# Nanobody designs against a DUF2845 domain-containing protein from Pseudomonadaceae

Target sequence: MSPRPLLLLLLLATGTSQAASLRCGSALVSTGSTTHEVRGKCGDPLSVTPLGERQVTDGYGYRQVEFVEEWAYGPWNGMLYFLTFRGGRLDQVDSKRAN

Starting nanobody (numbered sequentially, not by an antibody scheme): EVQLVESGGGLVQAGGSLRLSCAASGSISSIWVMGWYRQAPGKQRVVVASISSSGNIKYSNSVKGRFTISRDNAKNTVYLQMNSLKPEDTAVYYCWLLDYDLNLYWGQGTQVTVSS

A model of the two together, with the target as the first chain:
Amino acid sequence: MSPRPLLLLLLLATGTSQAASLRCGSALVSTGSTTHEVRGKCGDPLSVTPLGERQVTDGYGYRQVEFVEEWAYGPWNGMLYFLTFRGGRLDQVDSKRAN
Amino acid sequence: EVQLVESGGGLVQAGGSLRLSCAASGSISSIWVMGWYRQAPGKQRVVVASISSSGNIKYSNSVKGRFTISRDNAKNTVYLQMNSLKPEDTAVYYCWLLDYDLNLYWGQGTQVTVSS
Repeated sequence: MSPRPLLLLLLLATGTSQAASLRCGSALVSTGSTTHEVRGKCGDPLSVTPLGERQVTDGYGYRQVEFVEEWAYGPWNGMLYFLTFRGGRLDQVDSKRAN
Repeated sequence: EVQLVESGGGLVQAGGSLRLSCAASGSISSIWVMGWYRQAPGKQRVVVASISSSGNIKYSNSVKGRFTISRDNAKNTVYLQMNSLKPEDTAVYYCWLLDYDLNLYWGQGTQVTVSS
């Protein structure tokens, strides 16, 4: 009788992960951080990629336009980090292991 | 497969200059970032500089103003011009390359030794 249920756990090793924060050495940046704060704490990114615009509804019900951009950091211990900024504020951190 | 070959290392007196080169060969149609790390004896490998395909440049604070990274896309080559060298710049310098498929390649390293 072979144990095969643990093989499903191995599927977790290669996917994209999302996080609320990124550690840059001893500094931490979190969702809501400005581009200025992130650059000050984490240094210049590997690249900045414009992702276009999106429309959002603000707290007063008005439609607003936000620029979206992606910053890349790493490789740190084989990991790459992709930061999505909306309207100049960090929205999402995705991590991927380099191949 | 991609291969990276560094050159230009050597022995130089403090205050001197060296220029490192790293040429990429093989299946290299999709290069994104090229850069340099260095490893001093007994230390961890640390960032020096990188340059992306769109021209984004990054330097560590310890080399800013003294080192200049550049790339020649026609030759798939990255360069590191190192001026005002200090003994603390002594290390093995490793070229690295990241393609758009997130494959990461390393060179074998070139020794830089700065004597006082």

All structures and changes in binding described here were computed, and none was confirmed by measurement.

## Asn56→Leu/Leu104→Ile

The binder with Asn56→Leu/Leu104→Ile was predicted to bind less tightly than the starting design, which remained the reference. In CDR2, Asn56 had hydrogen-bonded to the backbone of target Val48. Leucine, with no polar side-chain group, lost that bond, although it still lay against target Ser47 and also reached Pro45. In CDR3, Ile104 kept the leucine's packing on target Pro75 and Ala98 and its backbone bond to Asn99. The missing hydrogen bond seemed the likelier cost.

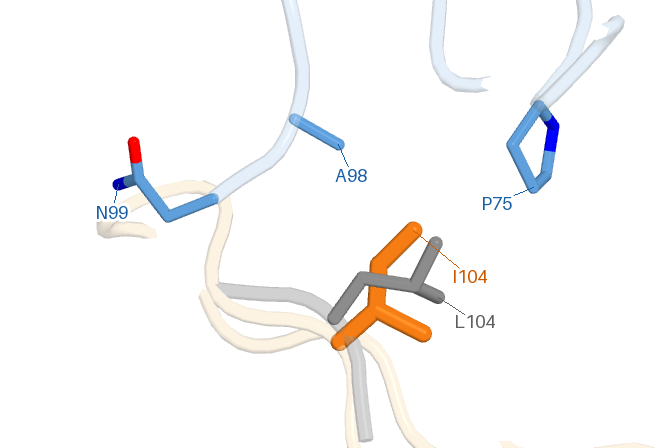
Leu104→Ile beside target Pro75, Ala98 and Asn99, with the old side chain gray, the new one orange and target residues blue. Each close-up shows one of several predicted models, with close polar atoms joined by dashes; the text counts only contacts that most of the models share.

## Ile57→Leu/Leu98→Ser

For Ile57→Leu/Leu98→Ser, predicted binding was far weaker, and the binder could not be placed reliably. Ile57 in CDR2 had only grazed target Asp44, whereas Leu98 in CDR3 had packed against target Leu80. A small, polar serine would be a poor partner for that leucine, though the two mutations were not tested separately.

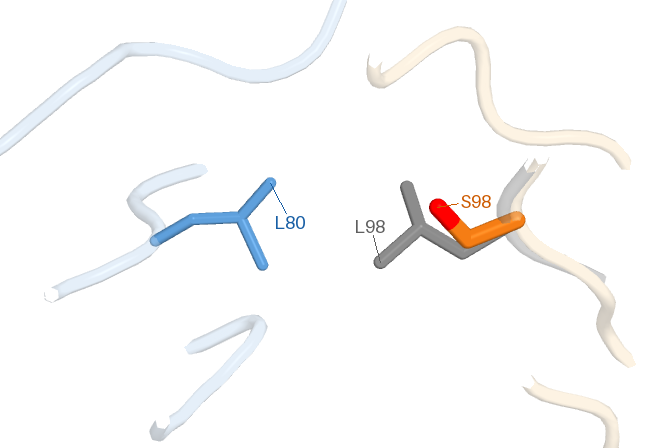
Leu98→Ser near target Leu80, with the variant laid onto the earlier design's pose.

## Ser52→Gly/Leu104→Phe

The prediction for Ser52→Gly/Leu104→Phe was much poorer binding, with no dependable pose. Ser52 in CDR2 had made only slight contact with target Leu46 and Ser47. Glycine may have loosened that loop, or phenylalanine may have disturbed the fit of position 104 against target Pro75 and Ala98.

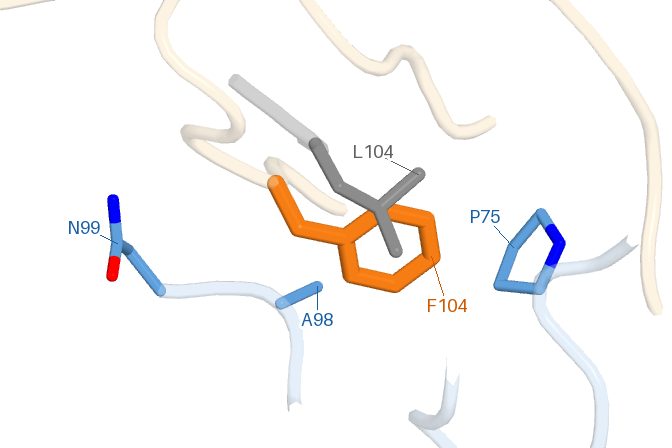
Leu104→Phe with target Pro75, Ala98 and Asn99.

## Leu102→Trp/Leu104→Tyr

With Leu102→Trp/Leu104→Tyr, computed affinity fell sharply and the docking became uncertain. Leu102 in CDR3 had nestled against target Leu80, Phe82 and Lys96, and both leucines had formed backbone hydrogen bonds with the target's last residue, Asn99. Two large rings introduced together could have displaced this stretch of the loop.

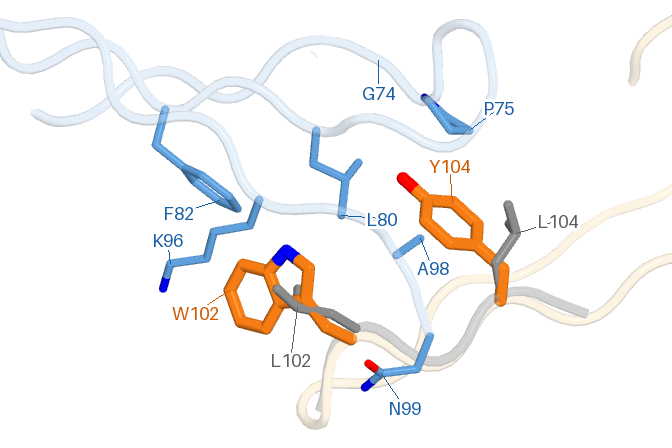
Leu102→Trp/Leu104→Tyr laid onto the earlier design's pose, near target Pro75, Leu80, Phe82, Lys96 and Asn99.

## Ser50→Val/Leu104→Phe

Ser50→Val/Leu104→Phe was predicted to be far worse than the reference and gave no credible complex. Ser50 in CDR2 had just brushed target Leu46, and valine replaced its hydroxyl with nonpolar bulk. This second large loss with Phe104 cast suspicion on the phenylalanine in this setting, but it had a companion mutation both times.

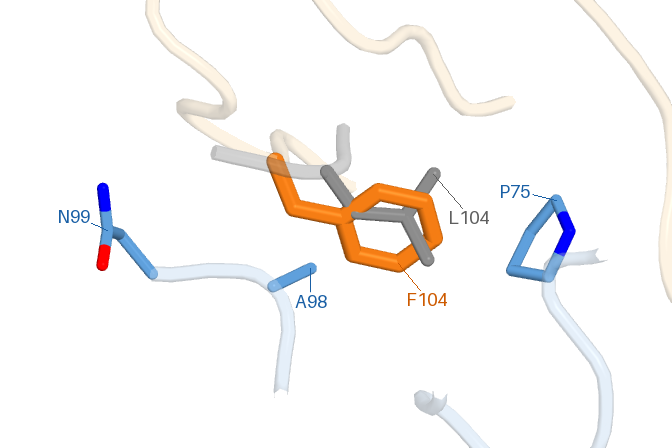
Leu104→Phe alongside target Pro75, Ala98 and Asn99.

## Val33→Leu/Leu102→Tyr

The design carrying Val33→Leu/Leu102→Tyr was expected to bind much more weakly, and its position on the target was unresolved. Val33 in CDR1 had rested on target Leu46, and Leu102 on the patch around target Phe82. Both mutations enlarged side chains already in contact, so crowding was one possible explanation.

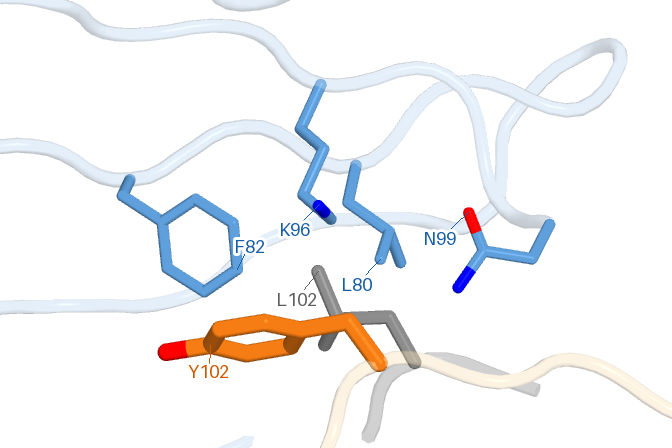
Leu102→Tyr with target Leu80, Phe82, Lys96 and Asn99.

## Trp32→Leu/Asn56→Ile

For Trp32→Leu/Asn56→Ile, modelled binding was far lower, without a trustworthy pose. Trp32 in CDR1 had spanned target Ser47, Ala72 and Phe82. Leucine offered less surface and no polar interaction in exchange, while Ile56 could not reproduce the asparagine's bond to the backbone of target Val48. Either change could have contributed.

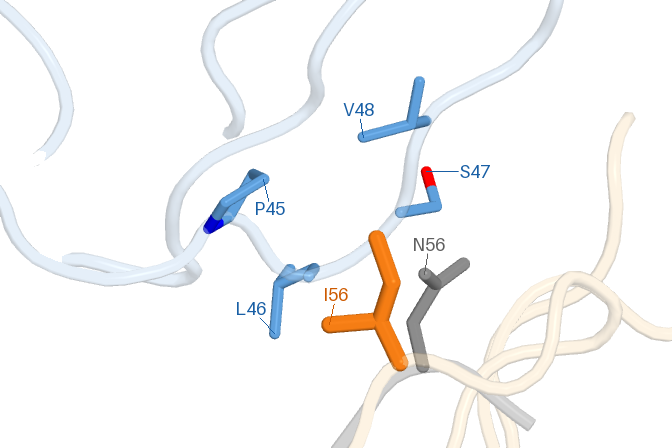
Asn56→Ile beside target Pro45, Leu46, Ser47 and Val48.

## Trp96→Asn/Leu98→Tyr

Trp96→Asn/Leu98→Tyr greatly worsened predicted binding and left no reliable placement. These CDR3 residues had packed against target Pro75 and Leu80, respectively. The pair removed a broad ring from one nonpolar contact and added a ring at the other, plausibly spoiling the fit of both.

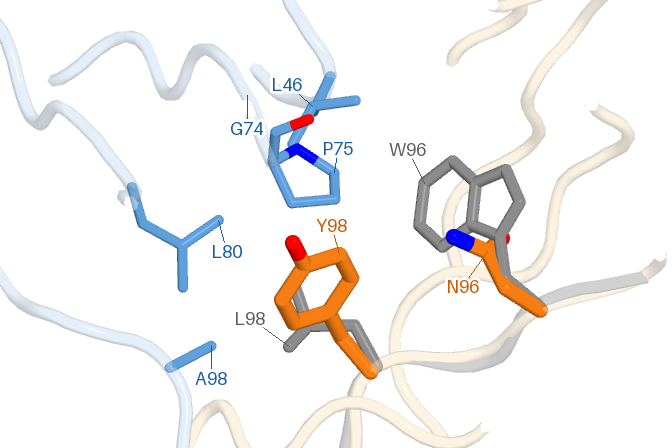
Trp96→Asn/Leu98→Tyr laid onto the earlier design's pose, near target Leu46, Pro75 and Leu80.

## Trp32→Arg/Lys58→Tyr

With Trp32→Arg/Lys58→Tyr, computed affinity rose, and this design became the reference. Arg32 gave up the tryptophan's contacts with target Ser47 and Ala72, but kept Phe82 and formed a salt bridge with Glu70. In CDR2, Lys58 had contacted only target Asp44, hydrogen-bonding to its backbone. Tyr58 hydrogen-bonded to target Arg39 and Asp44 and packed against both, as well as Pro45 and Val48. A neutral ring with a hydroxyl probably suited this mixed surface better than a positive charge near the target's arginine.

The binder also shifted, bringing framework Val47 onto target Asp44, Pro45 and Leu46. Binder Val33 left target Leu46, binder Asn56 left target Ser47, and binder Tyr37 lost its bond to the backbone of target Pro75. With so much rearranged, neither mutation could take sole credit.

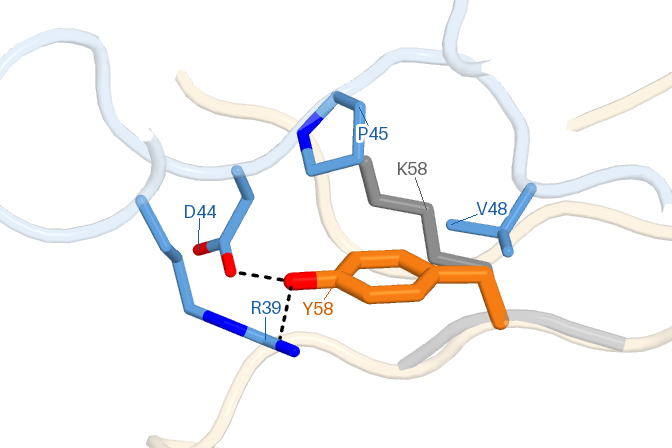
Lys58→Tyr with target Arg39, Asp44, Pro45 and Val48, the old binder laid onto the new pose.

## Asn56→Ser/Trp96→Tyr

Asn56→Ser/Trp96→Tyr was predicted to strengthen binding further, and both mutations were carried into the new reference. In the shifted pose, Asn56 simply touched target Pro50, as did the serine. Trp96 now lay against target Leu46, and tyrosine preserved that packing while adding a hydrogen bond to the Leu46 backbone. Framework Ser60 also went from touching target Asp44 to hydrogen-bonding with it. These added bonds offered a reasonable explanation for the gain.

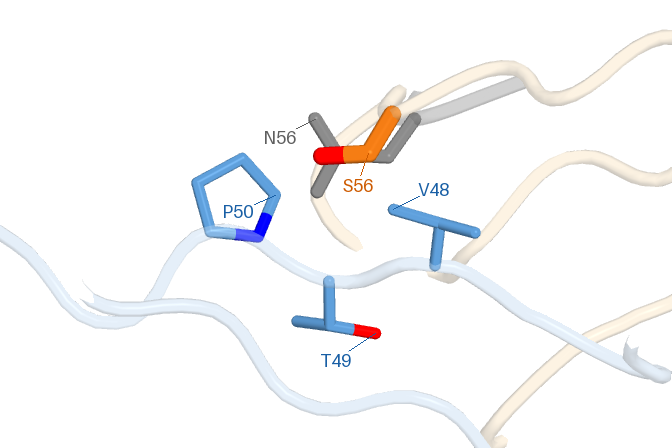
Asn56→Ser near target Val48, Thr49 and Pro50.

## Leu102→Ser/Asn103→Glu

The binder with Leu102→Ser/Asn103→Glu was expected to bind less well than the reference. Ser102 still touched target Phe82 and Lys96 but lost Leu80 and the backbone bond to Asn99. Neighbouring binder Asp101 lost its own bond to that residue too. Glu103 packed against and hydrogen-bonded to target Asn99, which the asparagine had by now scarcely reached, but this apparently did not compensate.

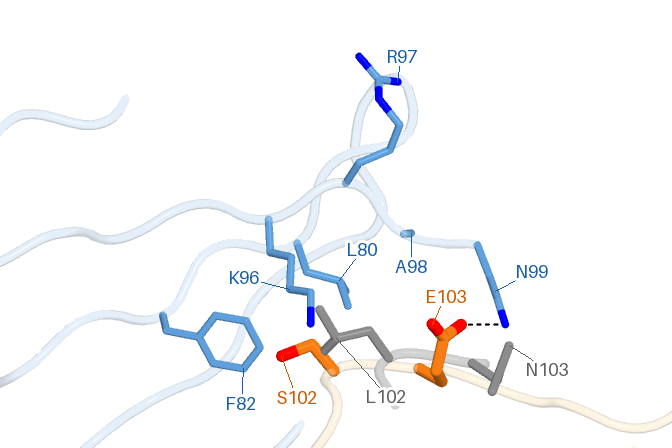
Leu102→Ser/Asn103→Glu with target Leu80, Phe82, Lys96 and Asn99.

## Tyr58→Lys/Tyr96→Trp

For Tyr58→Lys/Tyr96→Trp, predicted binding dropped steeply, and no pose was convincing. Restoring the starting residues removed the tyrosines that had hydrogen-bonded to target Asp44 and the Leu46 backbone, along with the ring lying on target Pro45 and Val48. Binder Arg32 and Ser56 remained, so they appeared insufficient to hold the interface without at least one tyrosine.

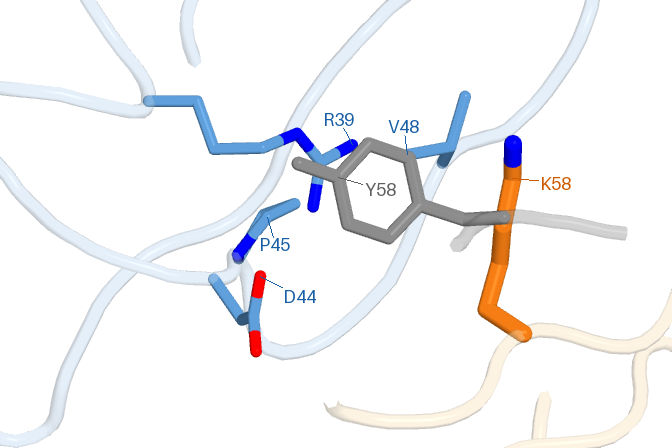
Tyr58→Lys with target Arg39, Asp44, Pro45 and Val48.

## Asp101→Glu/Leu104→Trp

Asp101→Glu/Leu104→Trp improved predicted binding and became the reference. Glu101 in CDR3 kept the same bond to target Asn99 through its own backbone. Leu104 had been packing only on target Pro75 in this pose, whereas tryptophan bridged Pro75 and Leu46 and restored the backbone pairing with Asn99. Binder Leu98 regained target Leu80, while binder Tyr37 and Ser56 lost their contacts with target Leu46 and Pro50, respectively.

The indole's wider nonpolar coverage was the more likely source of the gain. The earlier aromatics at 104 had been tried with other partners and before the pose shifted, so their losses did not establish a size limit.

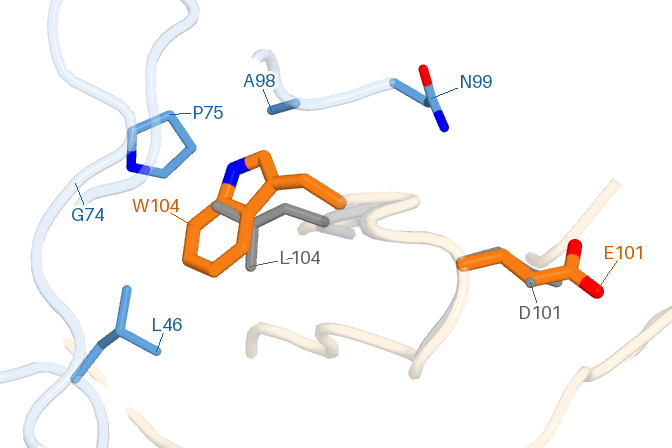
Asp101→Glu/Leu104→Trp with target Leu46, Pro75 and Asn99.

## Leu98→Trp/Glu101→Val

With Leu98→Trp/Glu101→Val, modelled affinity fell a long way and the binding mode was no longer defined. Tryptophan may have been too bulky where Leu98 met target Leu80. Glu101 had bonded to target Asn99 through its backbone, which valine could also do in principle, although its branching might have altered the loop's shape.

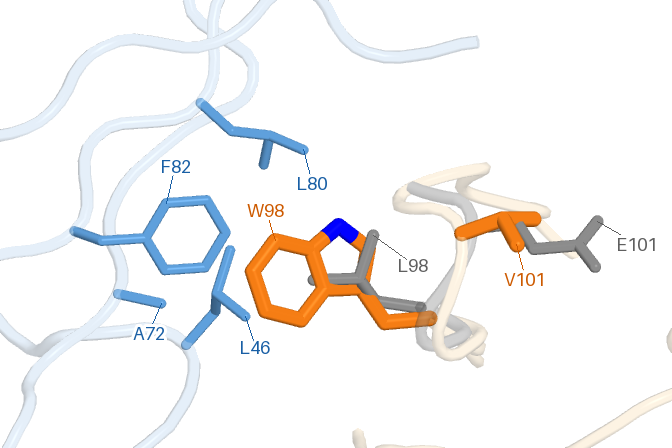
Leu98→Trp/Glu101→Val laid onto the earlier design's pose, near target Leu46, Ala72, Leu80 and Phe82.

## Tyr58→Gly/Tyr96→Leu

Tyr58→Gly/Tyr96→Leu was predicted to be worse than the reference. Gly58 made no consistent contact where the tyrosine had covered target Asp44, Pro45 and Val48. Leu96 packed against target Leu46 and Pro75 but had no hydroxyl for the Leu46 backbone. Binder Ser60 lost its bond to target Asp44, and binder Val33 and Val47 left target Ser47 and Pro45, respectively. Binder Val33, Tyr37 and Ser50 gathered around target Leu46, yet this extra packing seemingly could not replace the lost interactions.

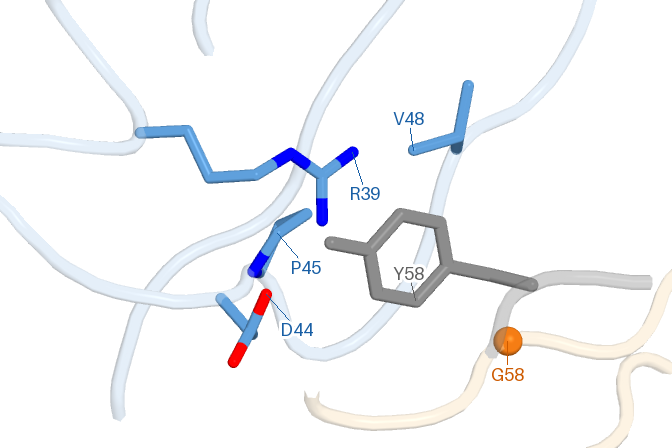
Tyr58→Gly with target Arg39, Asp44, Pro45 and Val48.

## Leu98→Ile/Asn103→Phe

The design with Leu98→Ile/Asn103→Phe was expected to bind far less tightly and could not be docked with confidence. Isoleucine branches closer to the backbone than leucine and may have met target Leu80 poorly. Phenylalanine introduced a large nonpolar ring where Asn103 had only skimmed target Asn99. The known contacts did not account for so large a loss.

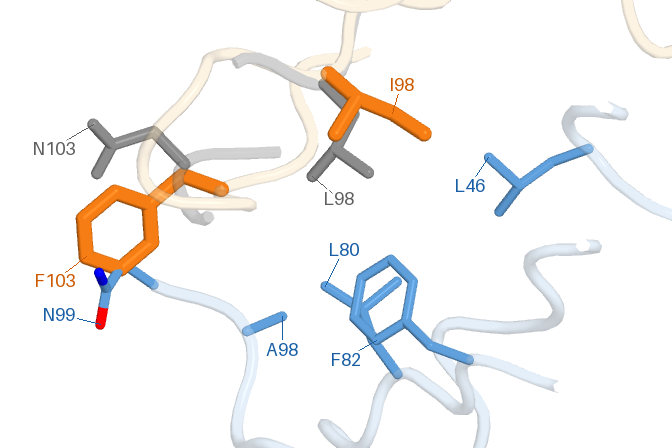
Leu98→Ile/Asn103→Phe laid onto the earlier design's pose, near target Leu80, Phe82 and Asn99.

## Tyr58→Arg/Leu102→Met

For Tyr58→Arg/Leu102→Met, computed binding was much lower, and the pose moved. Arg58 still touched target Val48 but lost Asp44 and Pro45, and its positive charge sat close to target Arg39, where repulsion was likely. Met102 kept target Phe82 and Lys96 but lost Leu80, and made a backbone hydrogen bond with Lys96 instead of Asn99. Binder Arg32 also left target Phe82, binder Val47 left target Pro45, and binder Ser50 lost its bond to the backbone of target Leu46.

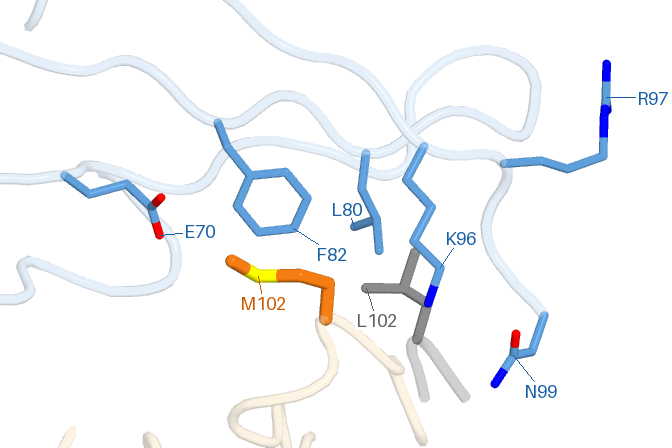
Leu102→Met with target Leu80, Phe82, Lys96 and Asn99.

## The best design and what the target wants

The best design carried Trp32→Arg/Asn56→Ser/Lys58→Tyr/Trp96→Tyr/Asp101→Glu/Leu104→Trp. It was predicted to bind far better than the starting nanobody, with a confidently modelled interface.

Final sequence: EVQLVESGGGLVQAGGSLRLSCAASGSISSIRVMGWYRQAPGKQRVVVASISSSGSIYYSNSVKGRFTISRDNAKNTVYLQMNSLKPEDTAVYYCYLLDYELNWYWGQGTQVTVSS

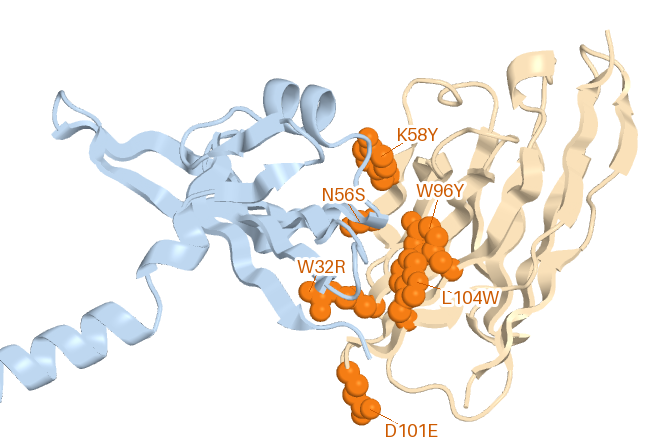
The whole final complex, with the target pale blue, the binder pale orange and side chains that differ from the start as orange spheres.

Along target Asp44 to Val48, the predictions favored side chains that both packed and hydrogen-bonded: tyrosine at binder 58 for Asp44, Pro45 and Val48, and tyrosine at binder 96 for Leu46 and its backbone. Binder Val33 and Val47 added packing, while Ser50 and Ser60 supplied further hydrogen bonds. At binder 32, the favored residue was arginine, paired with target Glu70 and resting on Phe82.

Around target Leu80, the predictions favored leucine at binder 98 and 102, since every design replacing either fared worse. In the final pose, a broad tryptophan at binder 104 covered target Leu46 and Pro75, and the backbone of binder 101, 102 and 104 held target Asn99.

The changes to avoid, on these predictions, were a positive charge at binder 58 near target Arg39, removal of the two tyrosines, and replacements that disturbed CDR3's contacts with target Leu80 and Asn99. Because all mutations came in pairs, each single-position preference remained an inference.